Interviewer: The target is a phage integrase SAM-like domain-containing protein from Flavobacteriaceae, possibly just one domain of it. Our binder is an antibody Fv, numbered sequentially along each chain.

Target: MASIQTVLMNKPNRRMFYPIAIRITKDRKSSYIFTGQYIDKLQWNDAKGQVRKSHPDALSINQLIYKKLSDVEPG

Starting design: VH: EVQLVQSGRGLVRPGGSLRLSCAASGFTFDDYAMSWVRQGPGMGLEWVSTIHADDGKAYYVDSVKGRFTISRDNSKDTLFLHMTSLRAEDTAVYYCAKIEVNSDHTIYYDSWGQGTLVTVSS VL: DIVMTQSPSTLSASVGDRVTITCRASQSIDDYLAWYQQKPGKAPKLLMYKASTLQTGVPSRFSGSGSGTEFTLTISSLQTDDFATYYCQKGYGVLLTFGPGTKVEIK

Here is the predicted structure of the unmutated complex.
Amino acid sequence: MASIQTVLMNKPNRRMFYPIAIRITKDRKSSYIFTGQYIDKLQWNDAKGQVRKSHPDALSINQLIYKKLSDVEPG
Amino acid sequence: EVQLVQSGRGLVRPGGSLRLSCAASGFTFDDYAMSWVRQGPGMGLEWVSTIHADDGKAYYVDSVKGRFTISRDNSKDTLFLHMTSLRAEDTAVYYCAKIEVNSDHTIYYDSWGQGTLVTVSS
Amino acid sequence: DIVMTQSPSTLSASVGDRVTITCRASQSIDDYLAWYQQKPGKAPKLLMYKASTLQTGVPSRFSGSGSGTEFTLTISSLQTDDFATYYCQKGYGVLLTFGPGTKVEIK
Repeated sequence: MASIQTVLMNKPNRRMFYPIAIRITKDRKSSYIFTGQYIDKLQWNDAKGQVRKSHPDALSINQLIYKKLSDVEPG
Repeated sequence: EVQLVQSGRGLVRPGGSLRLSCAASGFTFDDYAMSWVRQGPGMGLEWVSTIHADDGKAYYVDSVKGRFTISRDNSKDTLFLHMTSLRAEDTAVYYCAKIEVNSDHTIYYDSWGQGTLVTVSS
Repeated sequence: DIVMTQSPSTLSASVGDRVTITCRASQSIDDYLAWYQQKPGKAPKLLMYKASTLQTGVPSRFSGSGSGTEFTLTISSLQTDDFATYYCQKGYGVLLTFGPGTKVEIK
């Protein structure tokens, strides 16, 4: 059974912003799908796997993440 | 108009405790992370602590970890700093400050409280 | 951790002078930098963010420039209201580190 999480990749770009990725773990192996989004670490909620509401674009970025998640998860 | 109104000054002996408060108005308090920033006598500004609105996750400068606790009551639009095991080097004016974030992820303090003098003296 | 420094520590100037204050970061912070003004006994006031974007209500004699590791704040013609201490601040991340300040005094 595969587990699916939204995570920050632990390799920031030169501006110290972190790629948002979907981690798929099956049989103790993980693969990553990059969402195309980067976020500052202060604005990321690790527990919920989403951008915090204090960011002005939180809703649009989180909607994009949820769309990518639905493309990976069955129904 | 954004306003941050802080509690009055405190005088405490080393090892003592004190709780500061900061009452917010003029903005949706629940949408913003908040910080405490302090300034010792004749010194520069030092970031002390930040707390998030949505889950209350908090961060601290190393010198206060384990002694200071930042908290907030979103139902009363109030920020707190609970200080214990106070030391002489904690003597400072303490400011609460509102964190603003832009679409480009730029972060800055757009509003500040008036400051609360905390004196730790034997 | 990124260390912020400022020069000079203190600057003496007269009304009408052009004043330049420098802030340096130990690593590149791109243009994510804020400047604050603080007068004695008062809370700091935001002057600008993103190195050069003026906050609403800040006089146009204030300007900022720089990116990477070196930044400047310029006051084109110093006024009596401008005698204060100026702080830069790293404008991203968890550690919102300030520079040590530059005091601008009347000569």

Where is the site?

Designer: Mostly on the target's loops, around Arg14 to Phe17, Tyr38 to Lys48 and Arg52 to Asp57. Every structure and binding effect here is computed, not measured.

Interviewer: Is the target bound less tightly with glutamine in place of VH His52 and serine in place of VL Asp30?

Designer: No, more tightly, by prediction. Gln52 keeps the hydrogen bond to the backbone of target Leu42 and the packing against target Arg52, but stops packing on Leu42. Ser30 grazes target Arg15, which now lies near the like-charged VL Lys50. These contacts don't explain the gain. Both substitutions enter the baseline, our best design so far.

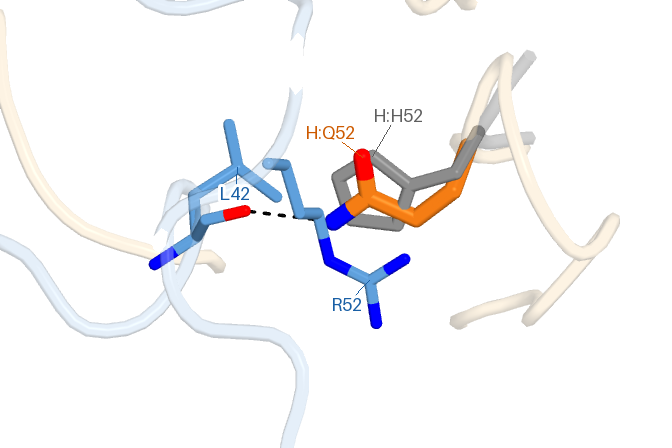
Glutamine in place of VH His52 near Leu42 and Arg52, with the old side chain gray, the new orange and target residues blue. Dashes in these pictures mark polar contacts in a single prediction; the text follows the consensus of the predictions, so the two can differ.

Interviewer: Is it a worse binder with aspartate in place of VH Lys57, histidine in place of VH Ser103 and asparagine in place of VH His105?

Designer: No, predicted binding is about the same. VH Asp57 gains a salt bridge to target Arg52, His103 adds packing on target Pro56 and Asp57, and Asn105 preserves hydrogen bonds to target His55 and the Tyr38 backbone. The extra contacts bring no net benefit, so the baseline stays.

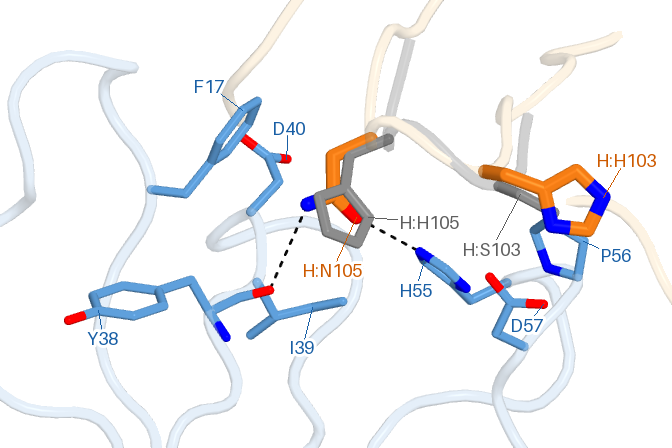
Asparagine at VH 105 and histidine at VH 103, with target Tyr38, His55, Pro56 and Asp57.

Interviewer: Would tyrosine, isoleucine and glutamine in place of VH Val101, Asn102 and Ser103, respectively, strengthen the grip?

Designer: No, the modelled grip weakens. Tyr101 hydrogen-bonds to target Gln43 but gives up valine's packing on target His55 and Pro56. Ile102 barely reaches the target, and Gln103 loses the hydrogen bond to target Asp57. Two bonds to the target elsewhere also vanish, suggesting a poorer CDR-H3 fit. None is kept.

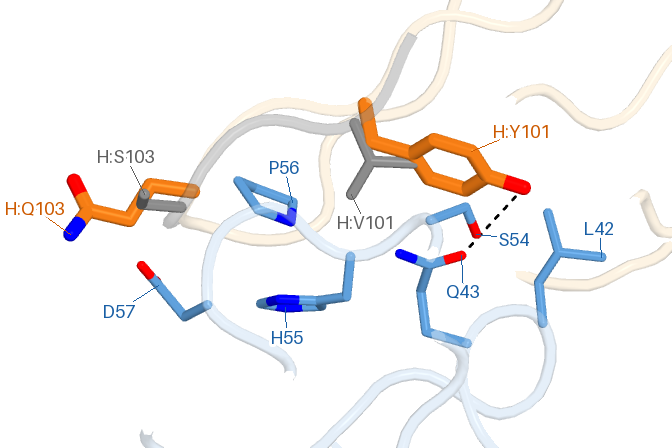
Tyrosine at VH 101 and glutamine at VH 103, with target Gln43, His55, Pro56 and Asp57.

Interviewer: Is the target held less tightly with aspartate in place of VH Lys57, histidine in place of VH Ser103 and asparagine in place of VL Tyr32?

Designer: No, far more tightly in the prediction. Tyr32 lies against target Arg15 and Phe17, with a hydrogen bond to Arg15; the smaller Asn32 bonds to both that arginine's backbone and side chain. VH Asp104 gains a salt bridge and a backbone hydrogen bond to Arg15 too. His103 again packs on target Pro56, while VH Asp57 only brushes target Arg52. Better access to Arg15 plausibly explains the gain, though no substitution is isolated. All three join the baseline.

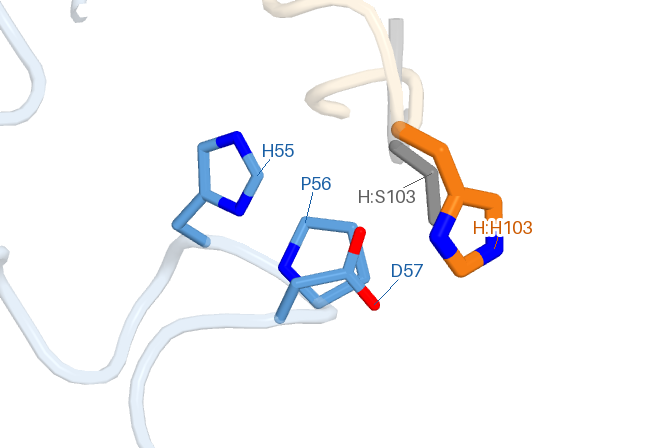
Histidine in place of VH Ser103, with target His55, Pro56 and Asp57.

Interviewer: Is it a worse binder with glycine in place of VH Asp104 and isoleucine in place of VL Gly93?

Designer: Yes, predicted to be far worse, with no reliable bound arrangement. Glycine removes the charge paired with target Arg15, and branched isoleucine might disturb the backbone that bonds to target Asp40. Either could be responsible, and both are dropped.

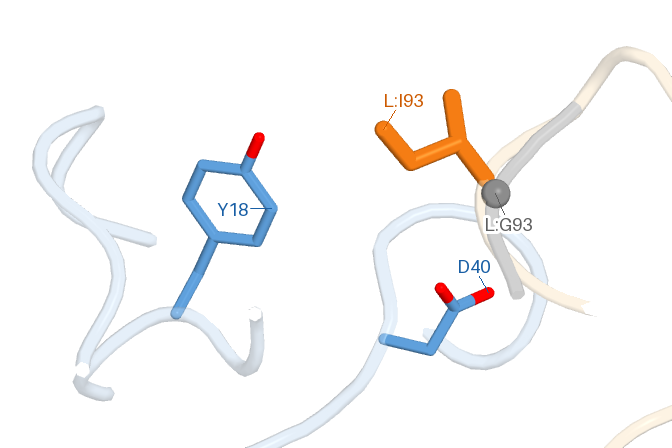
Isoleucine in place of VL Gly93, with target Tyr18 and Asp40.

Interviewer: Would glutamate in place of VH Asp104 and phenylalanine in place of VL Tyr92 strengthen the grip?

Designer: No, computed binding stays roughly level. Glu104 loses the salt bridge to target Arg15 but keeps its backbone hydrogen bond, so that bridge seems dispensable. Phe92 packs on target Met16 as tyrosine does. The baseline stands.

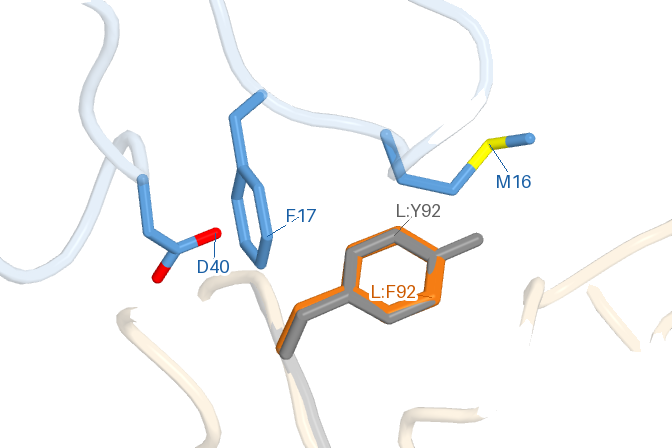
Phenylalanine in place of VL Tyr92, with target Met16, Phe17 and Asp40.

Interviewer: Is the target bound less tightly with glycine in place of VH Asn102 and phenylalanine in place of VL Tyr92?

Designer: No, about equally tightly, as modelled. Either residue at 102 only skims target His55 and Pro56, and Phe92 still meets target Met16, so the tyrosine hydroxyl appears unnecessary. Neither is adopted.

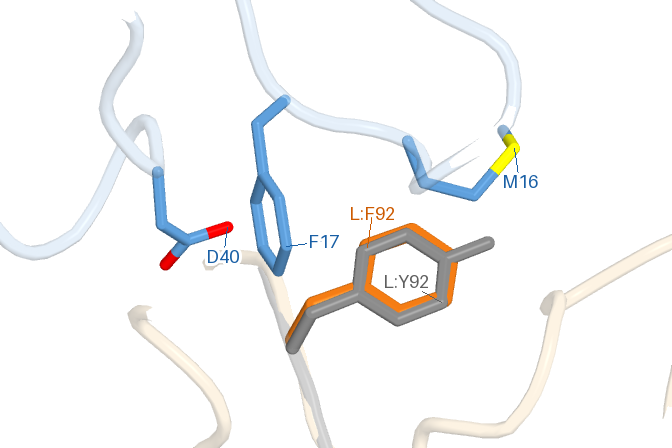
Phenylalanine at VL 92, beside target Met16, Phe17 and Asp40.

Interviewer: Is it a worse binder with asparagine in place of both VH Asp104 and VL Ser30?

Designer: Yes, it is expected to bind worse. Asn30 still packs on target Arg15, but neutral Asn104 loses both links to it. VL Asp31's salt bridge and VL Asn32's bond to the arginine side chain also go. The network around Arg15 seems to unravel, and the pair is discarded.

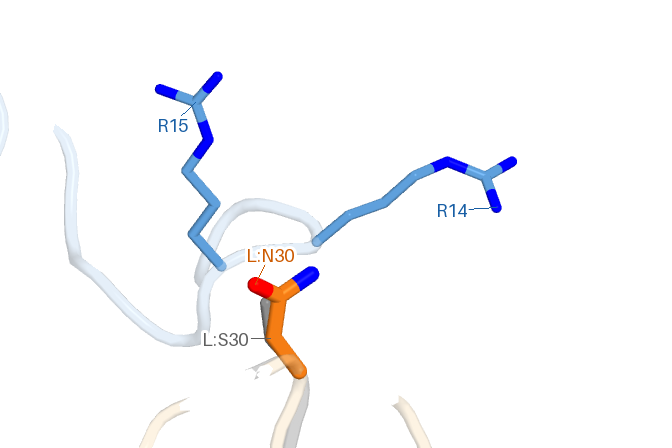
Asparagine in place of VL Ser30, with target Arg14 and Arg15.

Interviewer: Would valine in place of VH Ile107 and tryptophan in place of VL Asp31 strengthen the grip?

Designer: No, predicted binding hardly moves. Val107 packs on target Leu42, which isoleucine only grazes. Trp31 trades a salt bridge for packing on target Arg15, which gains a hydrogen bond from VL Ser30 and loses one from VH Asp104's backbone. These exchanges may cancel. The baseline is unchanged.

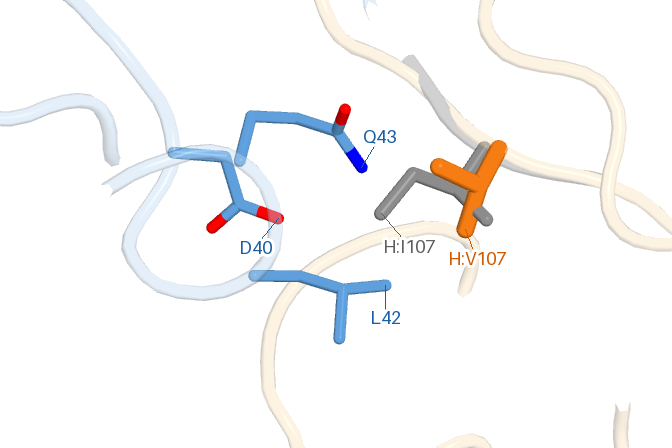
Valine in place of VH Ile107, with target Asp40, Leu42 and Gln43.

Interviewer: Is the target held less tightly with tryptophan in place of VH Tyr59, leucine in place of VH Asn102 and asparagine in place of VH His105?

Designer: No, the prediction is tighter binding. The larger Trp59 packs on target Leu42, which tyrosine scarcely reaches. Asn105 retains histidine's hydrogen bonds and adds one to the backbone of target Asp40, while Leu102 stays peripheral. VH Gln52 also gains a bond to target Ser54. The credit can't be divided, and all three enter the baseline.

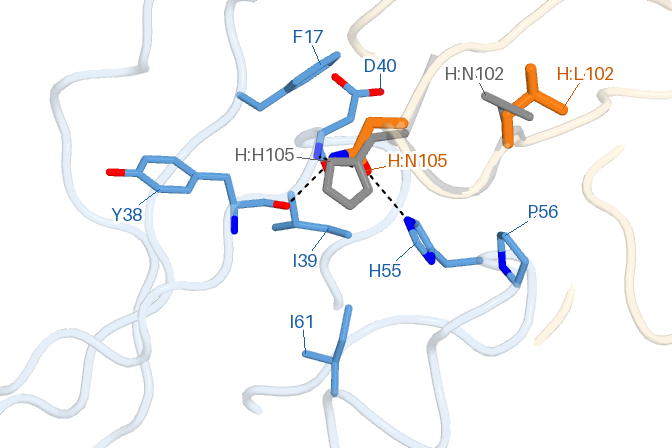
Asparagine at VH 105 and leucine at VH 102, with target Tyr38, Asp40, His55 and Pro56.

Interviewer: Is it a worse binder with tyrosine in place of VH Asp30 and phenylalanine in place of VL Tyr92?

Designer: No, about the same, by computation. Tyr30 keeps its backbone hydrogen bond to target Lys53 and adds packing there. Phe92 holds target Met16, while VH Asn105 lets go of target Asp40. Neither substitution is kept.

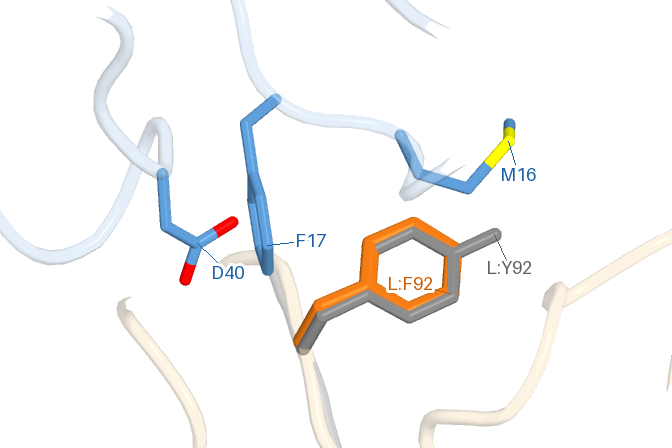
Phenylalanine in place of VL Tyr92, near target Met16, Phe17 and Asp40.

Interviewer: Would phenylalanine in place of VH Asp55, leucine in place of VH Ile107 and tyrosine in place of VL Gly93 strengthen the grip?

Designer: No, the predicted grip weakens. Phe55 packs on target Lys48 but forfeits a salt bridge to target Arg52 and a hydrogen bond to target Asn45, which VH Asp54 also releases. Leu107 remains marginal, and Tyr93 keeps its backbone bond to target Asp40. The lost polar contacts are the likeliest cause. The baseline stays.

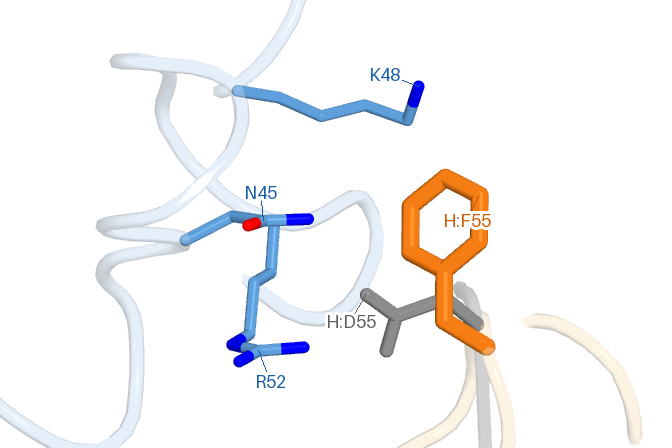
Phenylalanine in place of VH Asp55, with target Asn45, Lys48 and Arg52.

Interviewer: Is the target bound less tightly with glutamate in place of VH Asp54, tyrosine in place of VL Asn32 and threonine in place of VL Tyr92?

Designer: Yes, far less tightly, as modelled. The longer Glu54 reaches the backbone of target Lys53 but loses the salt bridge to target Arg52. Tyr32 replaces hydrogen bonds to target Arg15 with packing, VH Asp104 loses that arginine too, and Thr92 leaves target Met16. Weakening both arginine sites together probably explains it. All are dropped.

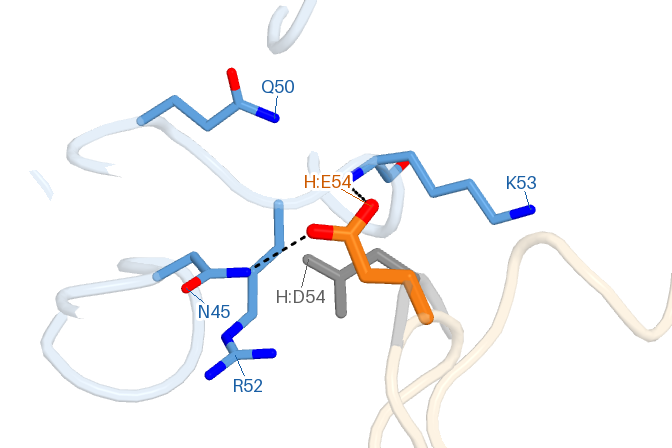
Glutamate in place of VH Asp54, with target Asn45, Arg52 and Lys53.

Interviewer: Is it a worse binder with tyrosine in place of VH Trp59, serine in place of VH His103 and valine in place of VL Tyr92?

Designer: No, expected binding is similar. Tyr59 loses the packing on target Leu42, Ser103 still hydrogen-bonds to target Asp57, and Val92 shifts from target Met16 to Phe17. None of the three large rings seems essential, but the baseline remains.

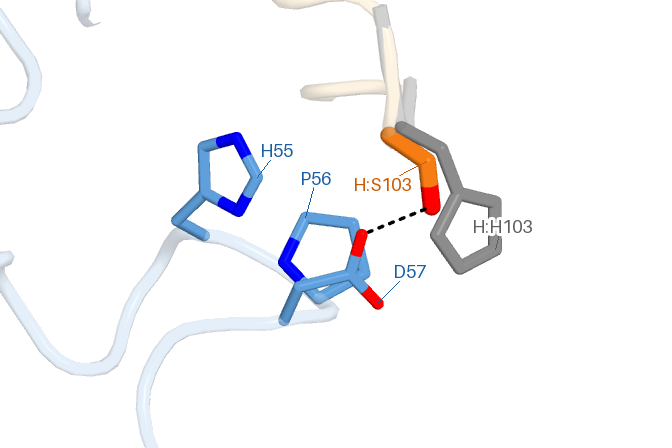
Serine in place of VH His103, with target His55, Pro56 and Asp57.

Interviewer: Would asparagine in place of VH Asp30 and leucine in place of VL Tyr92 strengthen the grip?

Designer: No, computed binding stays about where it is. Asn30 keeps the bond to target Lys53, which uses the binder's backbone and needs no charge. Leu92 packs on target Met16 and Phe17, while VH Asn105 loses target Asp40. Neither is adopted.

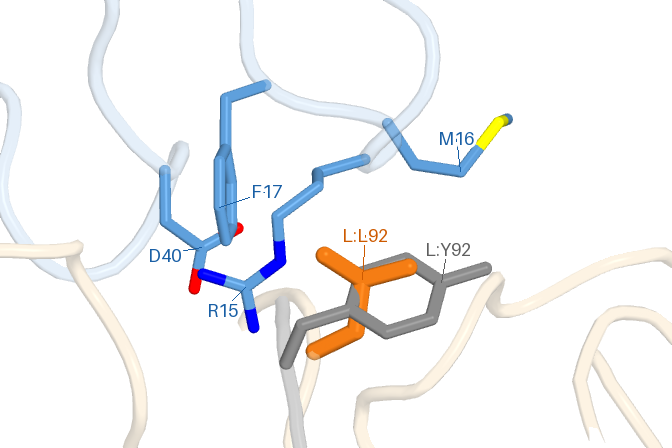
Leucine in place of VL Tyr92, with target Arg15, Met16, Phe17 and Asp40.

Interviewer: Which design is best overall?

Designer: The baseline from trial ten, with a confidently modelled interface and far better predicted binding than the start. It carries VH Gln52, Asp57, Trp59, Leu102, His103 and Asn105, plus VL Ser30 and Asn32.

Final design: VH: EVQLVQSGRGLVRPGGSLRLSCAASGFTFDDYAMSWVRQGPGMGLEWVSTIQADDGDAWYVDSVKGRFTISRDNSKDTLFLHMTSLRAEDTAVYYCAKIEVLHDNTIYYDSWGQGTLVTVSS VL: DIVMTQSPSTLSASVGDRVTITCRASQSISDNLAWYQQKPGKAPKLLMYKASTLQTGVPSRFSGSGSGTEFTLTISSLQTDDFATYYCQKGYGVLLTFGPGTKVEIK

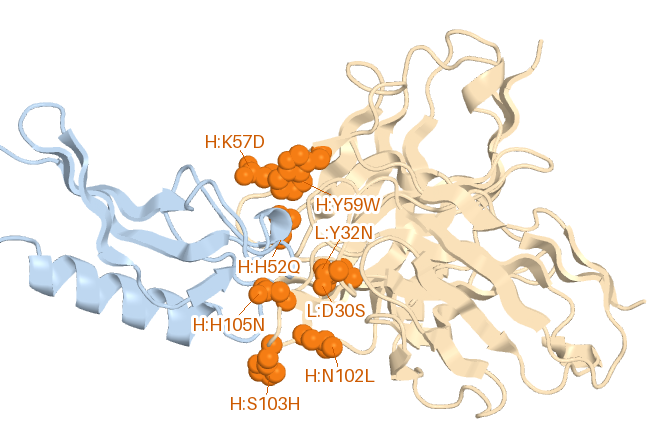
The final complex, target pale blue and binder pale orange, with side chains that differ from the start as orange spheres.

Interviewer: What does this target want from a binder?

Designer: The predictions favor polar partners for its two arginines: asparagine at VL 32 and an acid at VH 104 for Arg15, and aspartates at VH 54 and 55 for Arg52 and Asn45. They favor compact valine at VH 101, histidine or serine at VH 103 to bond with target Asp57, and asparagine or histidine at VH 105 for target His55 and the Tyr38 backbone. VL 92 accepts various hydrophobic side chains, and VH 30 and 102 are permissive.

Judging from combined substitutions, avoid neutralizing VH 104, replacing VH Asp54 or Asp55, putting tyrosine at VH 101 or VL 32, and enlarging VL Gly93. Added packing does not appear to repay broken networks around the arginines.